# Design review of a minibinder against a bacterial RelE/ParE family toxin

The target is a type II toxin-antitoxin system toxin of the RelE/ParE family: MTIALSPQARQDLRQLYQQIAQDDPEAADRVLARTVEVIGMLASGGVEGREVHLADGRQVRTWPVPPYRIYYRKTAEVFQVVRVYHQARRSIER

The starting design is an 88-residue minibinder: MLMKFEEKGGLNYHILIPIVSEKTYKDHVKLVKKLKREAPVDSIELKPKKLPGNKYHIEITIAANEKSKEDGFQAFLKLLRLDILSND

The site combines a strand near the target's N-terminus, Thr2 to Leu5, with a helical surface. That surface offers nonpolar side chains (Leu13, Leu32, Ala33, Val36) alongside polar and charged ones (Arg10, Arg14, Tyr17, Gln18, Asp29, Glu37). The binder's first strand pairs with the target strand through backbone hydrogen bonds from binder Met3 and Phe5. Its second helix lies across the helical surface, and its C-terminal loop reaches target Arg10 and Arg14.

All structures and outcomes here are computed, with effects scored on predicted interfaces and none confirmed by experiment. Each round mutates the current lead, initially the starting design, and is compared with it.

Round 1. The mutation p.Lys4Arg is predicted to be tolerated, with no real change in affinity. The binder's arginine rests against target Thr2 and Ala4 just as the lysine does, so one long, positive side chain seems to stand in for another. Binder Leu77 also picks up target Leu32, and binder Ser86 a backbone hydrogen bond to target Arg10, without evident benefit. The current lead is unchanged.

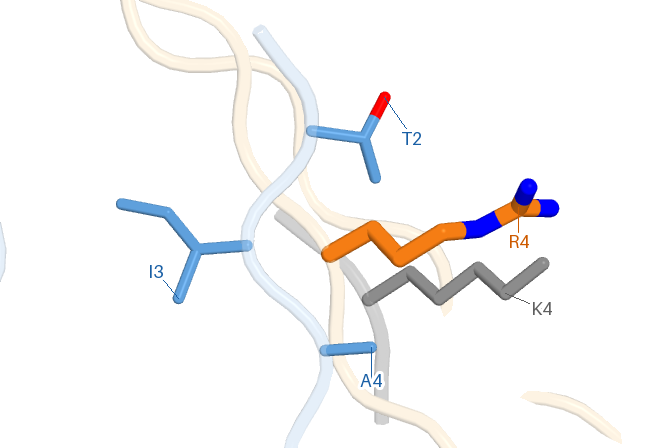
The p.Lys4Arg mutation beside target Thr2, Ile3 and Ala4, with the old side chain gray, the new one orange and target residues blue. Only one of the repeated predictions is pictured each time, with dashes for its possible hydrogen bonds; only those that persist from model to model count as bonds in the text.

Round 2. With p.Arg81Met, predicted affinity is much lower. Arg81, on the binder's second helix, lies against target Tyr17 and forms a salt bridge with target Asp29. Methionine keeps the Tyr17 contact and adds target Leu32, but has no charge to offer the aspartate. The extra nonpolar contact apparently cannot repay the lost ion pair, and the mutation is dropped.

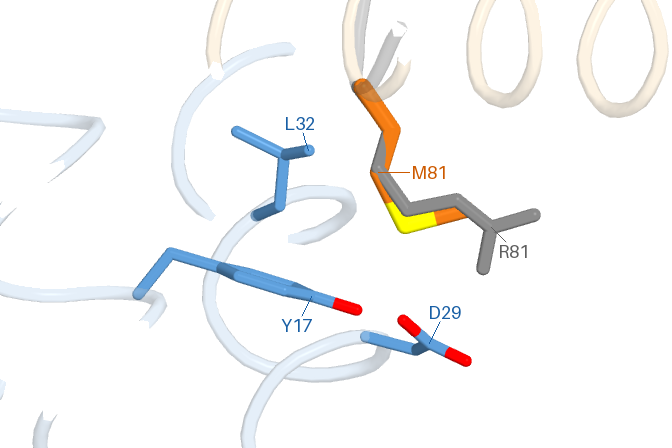
The p.Arg81Met mutation with target Tyr17, Asp29 and Leu32.

Round 3. Together, p.Glu6Arg, p.Glu7Asp and p.Phe76Leu leave predicted affinity about level. The binder's two strand glutamates only graze the target, Glu6 at Met1 and Thr2 and Glu7 at Gly40, and their replacements make no lasting contact. On the binder helix, Leu76 merely brushes target Val36, which the phenylalanine meets fully. These positions seem to contribute little, though opposing effects could cancel. None is adopted.

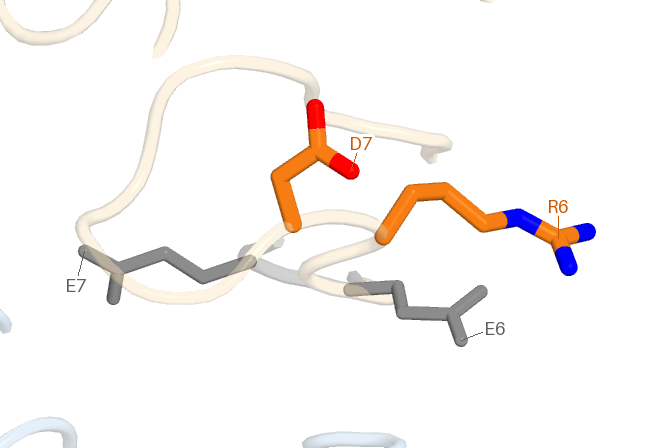
The p.Glu6Arg and p.Glu7Asp mutations, with the old binder laid onto the new pose and no target residue near enough to draw.

Round 4. On its own, p.Phe76Met is neutral by the score. The flexible methionine maintains the contact with target Val36, and binder Phe5 gains one with target Gly40. An aromatic ring therefore looks unnecessary at binder position 76, but the current lead retains its phenylalanine.

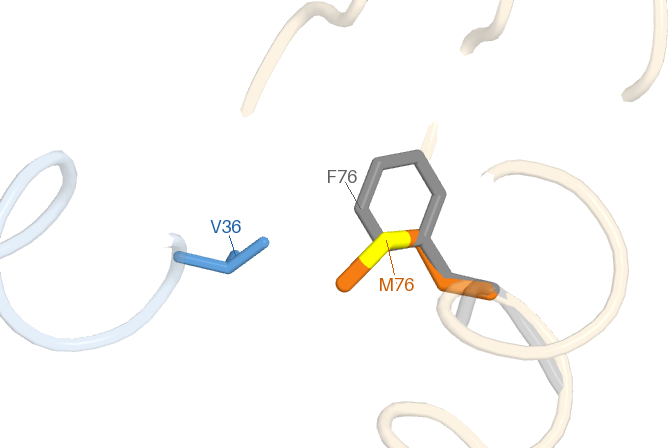
The p.Phe76Met mutation next to target Val36.

Round 5. The combination of p.Leu80Gly, p.Arg81Lys and p.Asp88Trp is expected to reduce affinity. Glycine gives up the binder's contact from position 80 to target Leu32. Binder Lys81 preserves the salt bridge with target Asp29 and adds a hydrogen bond to target Tyr17. At the binder's tip, Trp88 leans on target Arg10 in place of a backbone hydrogen bond. Glycine is a plausible culprit, since it removes a nonpolar side chain and tends to weaken helices, but it is not tested alone. The set is discarded.

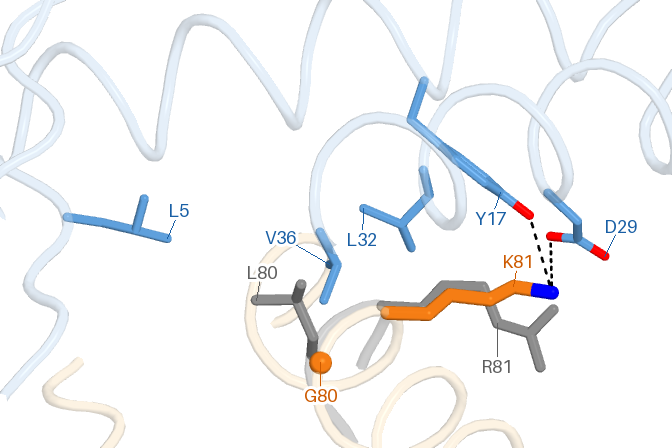
The p.Arg81Lys and p.Leu80Gly mutations among target Leu5, Tyr17, Asp29, Leu32 and Val36.

Round 6. Introducing p.Ser86Leu makes little difference to predicted affinity. Ser86, in the binder's terminal loop, has a backbone hydrogen bond to target Arg14, whereas leucine only skims target Arg10 and Arg14. That bond appears dispensable, perhaps because a chain end is mobile anyway. The serine stays.

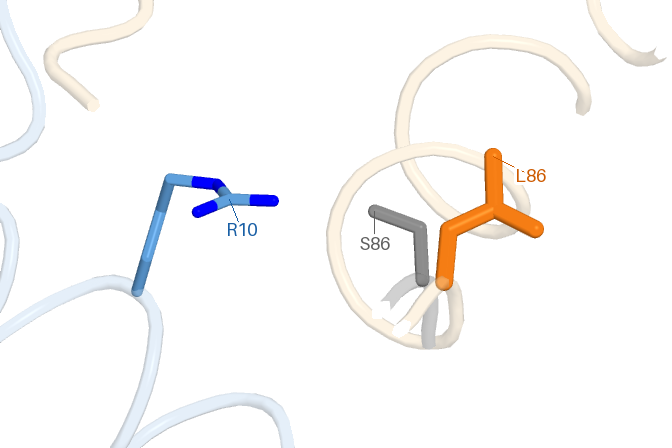
The p.Ser86Leu mutation near target Arg10.

Round 7. The mutation p.Asp83Tyr is expected to enhance affinity. Asp83, late in the binder's second helix, makes both a backbone hydrogen bond and a salt bridge with target Arg10. Tyrosine keeps the backbone bond and trades the ion pair for close packing. An aromatic ring can lie favorably against an arginine, which may be worth more here than a salt bridge competing with water. New contacts elsewhere may also help: binder Leu2 with target Pro7, binder Leu77 with target Leu32, and a backbone hydrogen bond from binder Ser86 to target Arg10. This design becomes the current lead.

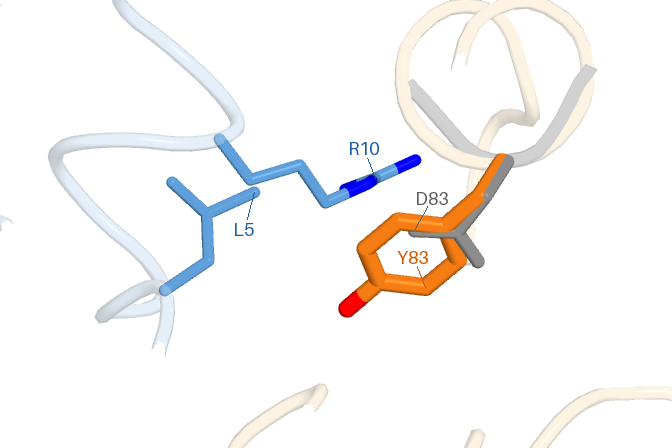
The p.Asp83Tyr mutation with target Leu5 and Arg10.

Round 8. Combining p.Met3Tyr, p.Phe76Trp and p.Asp88Thr is predicted to be severely damaging. Binder Met3 pairs its backbone with target Leu5, but Tyr3 pairs with target Ile3, indicating that the strands slip out of their previous alignment. Binder Leu2 loses target Ser6 and Pro7, and binder Lys4 loses target Ala4. Binder Trp76 still meets target Val36, while Thr88 gives up the backbone hydrogen bond to target Arg10. The strand disturbance may matter, but the loss cannot be assigned to one mutation. All three are rejected.

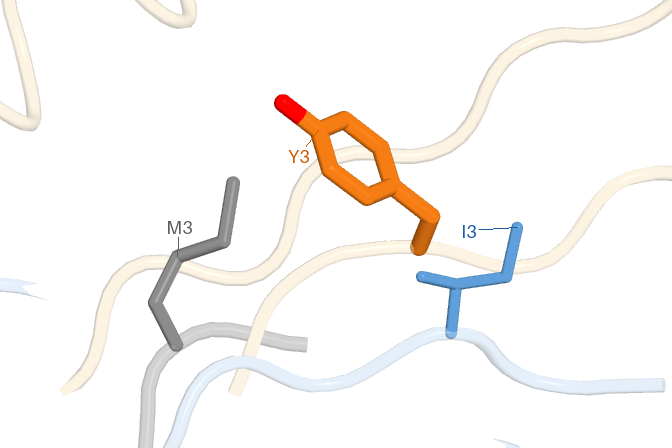
The p.Met3Tyr mutation beside target Ile3, with the old binder laid onto the new pose.

Round 9. Tried again, now alongside Tyr83, p.Lys4Arg is neither superior nor inferior by the score. Either binder side chain sits against target Thr2 and Ala4, in agreement with round 1. The current lead keeps lysine.

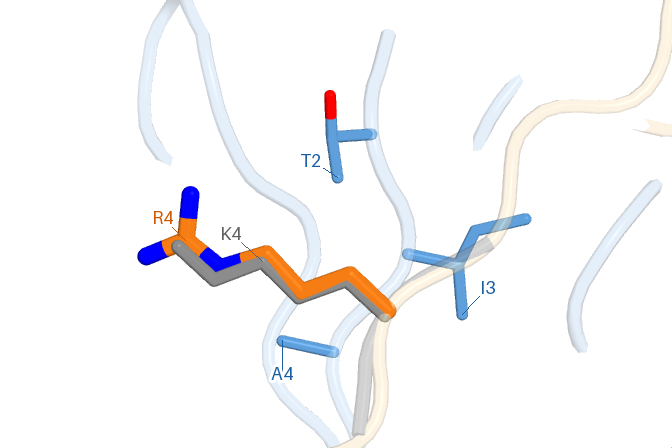
The p.Lys4Arg mutation with target Thr2, Ile3 and Ala4.

Round 10. Predicted affinity is far lower with p.Met3His, p.Leu77Met and p.Arg81Lys. Binder His3 loses the backbone pairing with target Leu5 and finds no stable partner. Binder Leu2 also leaves target Ala4 and Pro7, and binder Glu6 loses a hydrogen bond to target Thr2. On the helix, binder Met77 retains target Leu32, Ala33 and Val36, and binder Lys81 retains the salt bridge with target Asp29. Because the lost contacts cluster on the strand, histidine is the likeliest cause, although it is not isolated. The set is not kept.

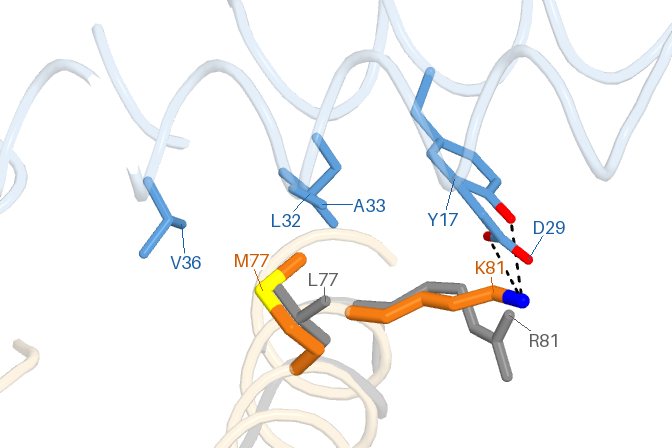
The p.Leu77Met and p.Arg81Lys mutations facing target Tyr17, Asp29, Leu32, Ala33 and Val36.

Round 11. The loop mutation p.Asn87Asp is predicted to be tolerated, without gain. Binder Asn87 hydrogen-bonds to target Arg14. Aspartate might seem a natural partner for target Arg10 and Arg14, yet it makes only glancing contact with them. Nearby opposite charges evidently do not guarantee a salt bridge. Asparagine remains.

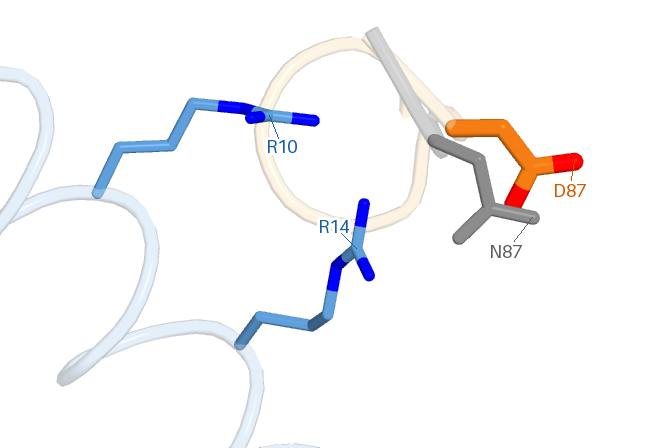
The p.Asn87Asp mutation near target Arg10 and Arg14.

Round 12. Applying p.Phe5Trp, p.Leu77Phe and p.Asn87His leaves predicted affinity essentially unchanged. Binder Trp5 keeps both backbone and side-chain contact with target Ile3 and extends to target Ile39. Binder Phe77 holds target Leu32 and Ala33 but exchanges Val36 for Asp29, while binder His87 preserves the hydrogen bond to target Arg14. Among other shifts, binder Leu80 moves from target Leu32 to Val36 and binder Leu85 loses target Gln18. The larger rings seem to redistribute contacts without improving the fit, and the current lead stands.

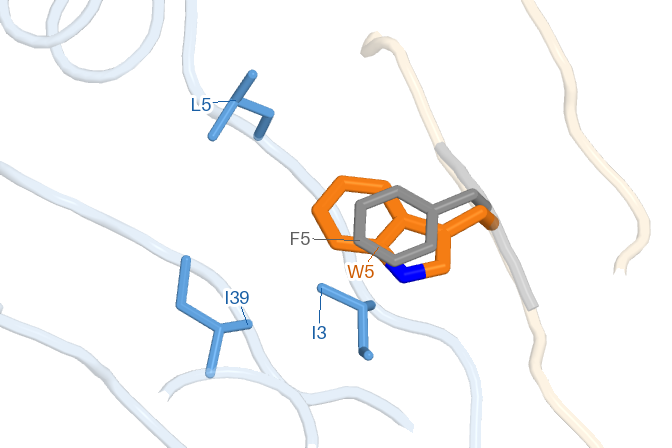
The p.Phe5Trp mutation with target Ile3, Leu5 and Ile39.

Round 13. Alone, p.Arg81Lys is level with the current lead by the score. The binder's lysine keeps the salt bridge with target Asp29 and the packing against target Tyr17, and adds a hydrogen bond to Tyr17 and contact with target Leu32. Set beside the methionine of round 2, this suggests that positive charge is what matters here. It also makes lysine an unlikely sole cause of the losses in rounds 5 and 10. Arginine stays in the current lead.

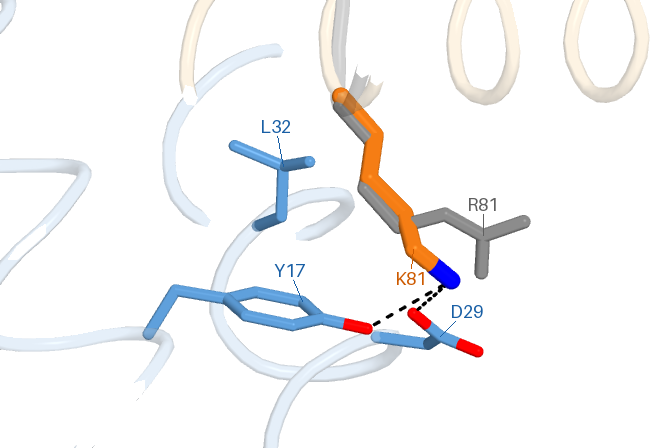
The p.Arg81Lys mutation with target Tyr17, Asp29 and Leu32.

Round 14. The mutation p.Leu77Ala is expected to reduce affinity sharply. Binder Leu77 spans target Leu32, Ala33 and Val36, whereas alanine cannot reach Val36 and probably leaves this nonpolar patch underfilled. The strand pairing shifts too: binder Met1 takes over target Leu5, binder Met3 moves to target Ile3, and binder Leu2 trades target Ser6 and Pro7 for Thr2. The contacts do not explain why a helix mutation moves the strand. Leucine is retained.

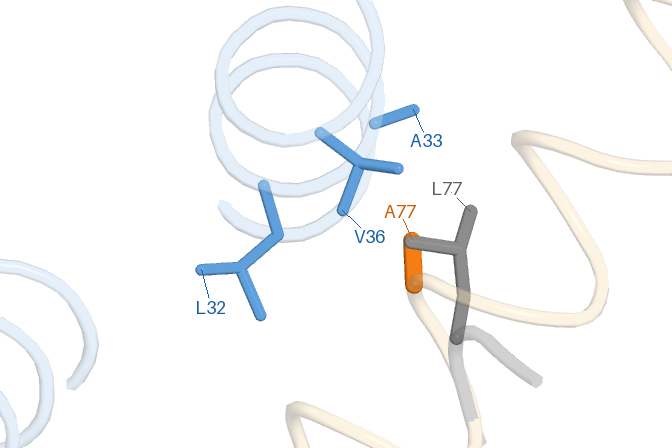
The p.Leu77Ala mutation opposite target Leu32, Ala33 and Val36.

Round 15. For p.Ile84Leu, the prediction is a tie with the current lead. Both isomers fit against target Arg10, Leu13 and Leu32, so this binder position seems indifferent to where the side chain branches. Binder Ser86 loses a hydrogen bond to target Arg10 at no clear cost. The mutation is not carried forward.

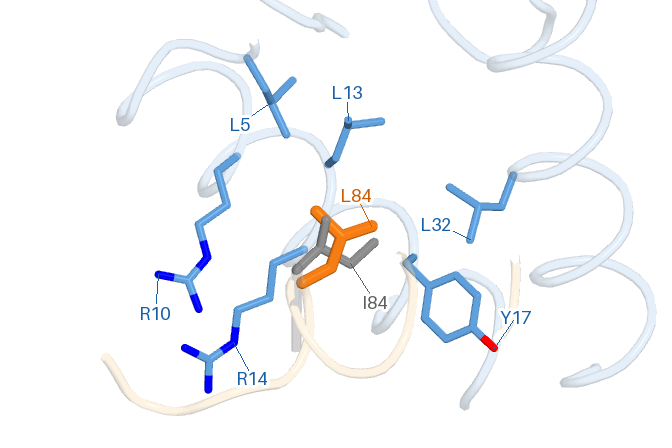
The p.Ile84Leu mutation surrounded by target Leu5, Arg10, Leu13, Arg14, Tyr17 and Leu32.

Round 16. The design carrying p.Leu77Phe, p.Tyr83Phe and p.Asn87Gln is inferior by the score. Binder Phe77 again exchanges target Val36 for Asp29. Binder Phe83 keeps the tyrosine's contacts with target Arg10, and binder Gln87 loses the hydrogen bond to target Arg14. Binder Phe73 and Leu80 also let go of target Ala33 and Leu32, respectively. Since Phe77 appears in the neutral round 12, and losing the Arg14 bond costs little in round 11, no single explanation is convincing. The current lead is unchanged.

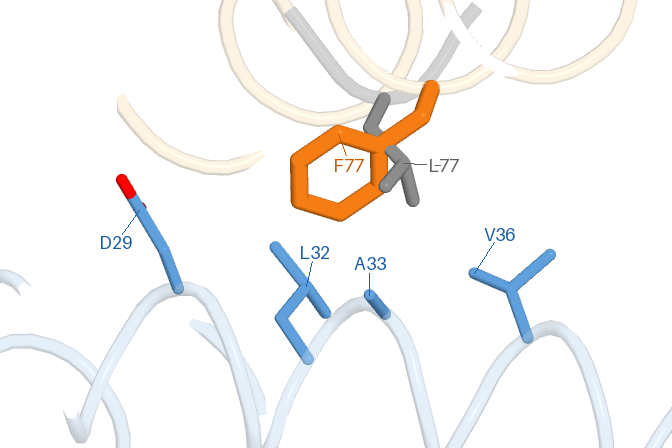
The p.Leu77Phe mutation with target Asp29, Leu32, Ala33 and Val36.

Round 17. Together, p.Lys4Arg, p.Pro18Ala and p.Arg81Lys are predicted to be advantageous. Binder Lys81 makes the same contacts as in round 13, while binder Arg4 now only grazes target Met1 and Thr2. Position 18, in the binder's second strand, has no persistent target contact as either proline or alanine. The first strand realigns, with binder Met1 replacing Met3 opposite target Leu5, and binder Leu2 leaving target Ser6 and Pro7 for Thr2. Removing a proline could let the binder's sheet form more regularly, but although the other two mutations are neutral singly, p.Pro18Ala is never tested alone. A similar realignment accompanies the loss in round 14, so the shift itself does not explain the gain. All three mutations enter the current lead.

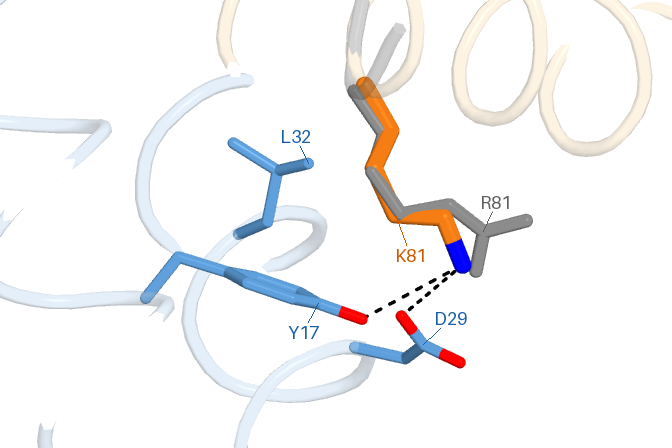
The p.Arg81Lys mutation beside target Tyr17, Asp29 and Leu32.

The round 17 design is the best overall, carrying p.Lys4Arg, p.Pro18Ala, p.Arg81Lys and p.Asp83Tyr. It is far superior to the starting design by the score, and its interface is predicted with confidence.

Its sequence is: MLMRFEEKGGLNYHILIAIVSEKTYKDHVKLVKKLKREAPVDSIELKPKKLPGNKYHIEITIAANEKSKEDGFQAFLKLLKLYILSND

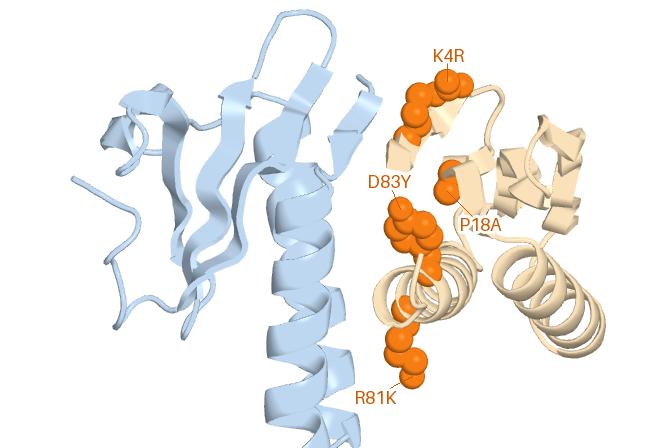
The whole final complex, with the target pale blue, the binder pale orange and the side chains that differ from the start as orange spheres.

Against this target, the predictions favor a paired strand backed by a helix with a well-filled nonpolar face. In the final model, binder Met1 and Met3 pair with target Leu5 and Ile3, and binder Phe5 lies against target Ile3, Val36 and Gly40. Methionine is the safer choice at binder position 3, as tyrosine and histidine each appear only in combinations with much lower predicted affinity.

On the helix, the predictions favor a sizeable nonpolar side chain at binder position 77, with leucine the best supported, joining binder Phe73 over target Ala33 and Val36. Binder position 81 calls for lysine or arginine to meet target Asp29 and Tyr17. Tyrosine is preferred to aspartate at binder position 83, against target Arg10, and either isoleucine or leucine suits binder position 84, beside target Leu13. Alanine at binder position 18 is worth keeping as part of its combination.

Binder positions 4, 76, 86 and 87 accept some substitutions with little predicted effect. The clearest things to avoid are removing the positive charge at binder position 81 and shrinking position 77 to alanine, with glycine at position 80 a less certain risk.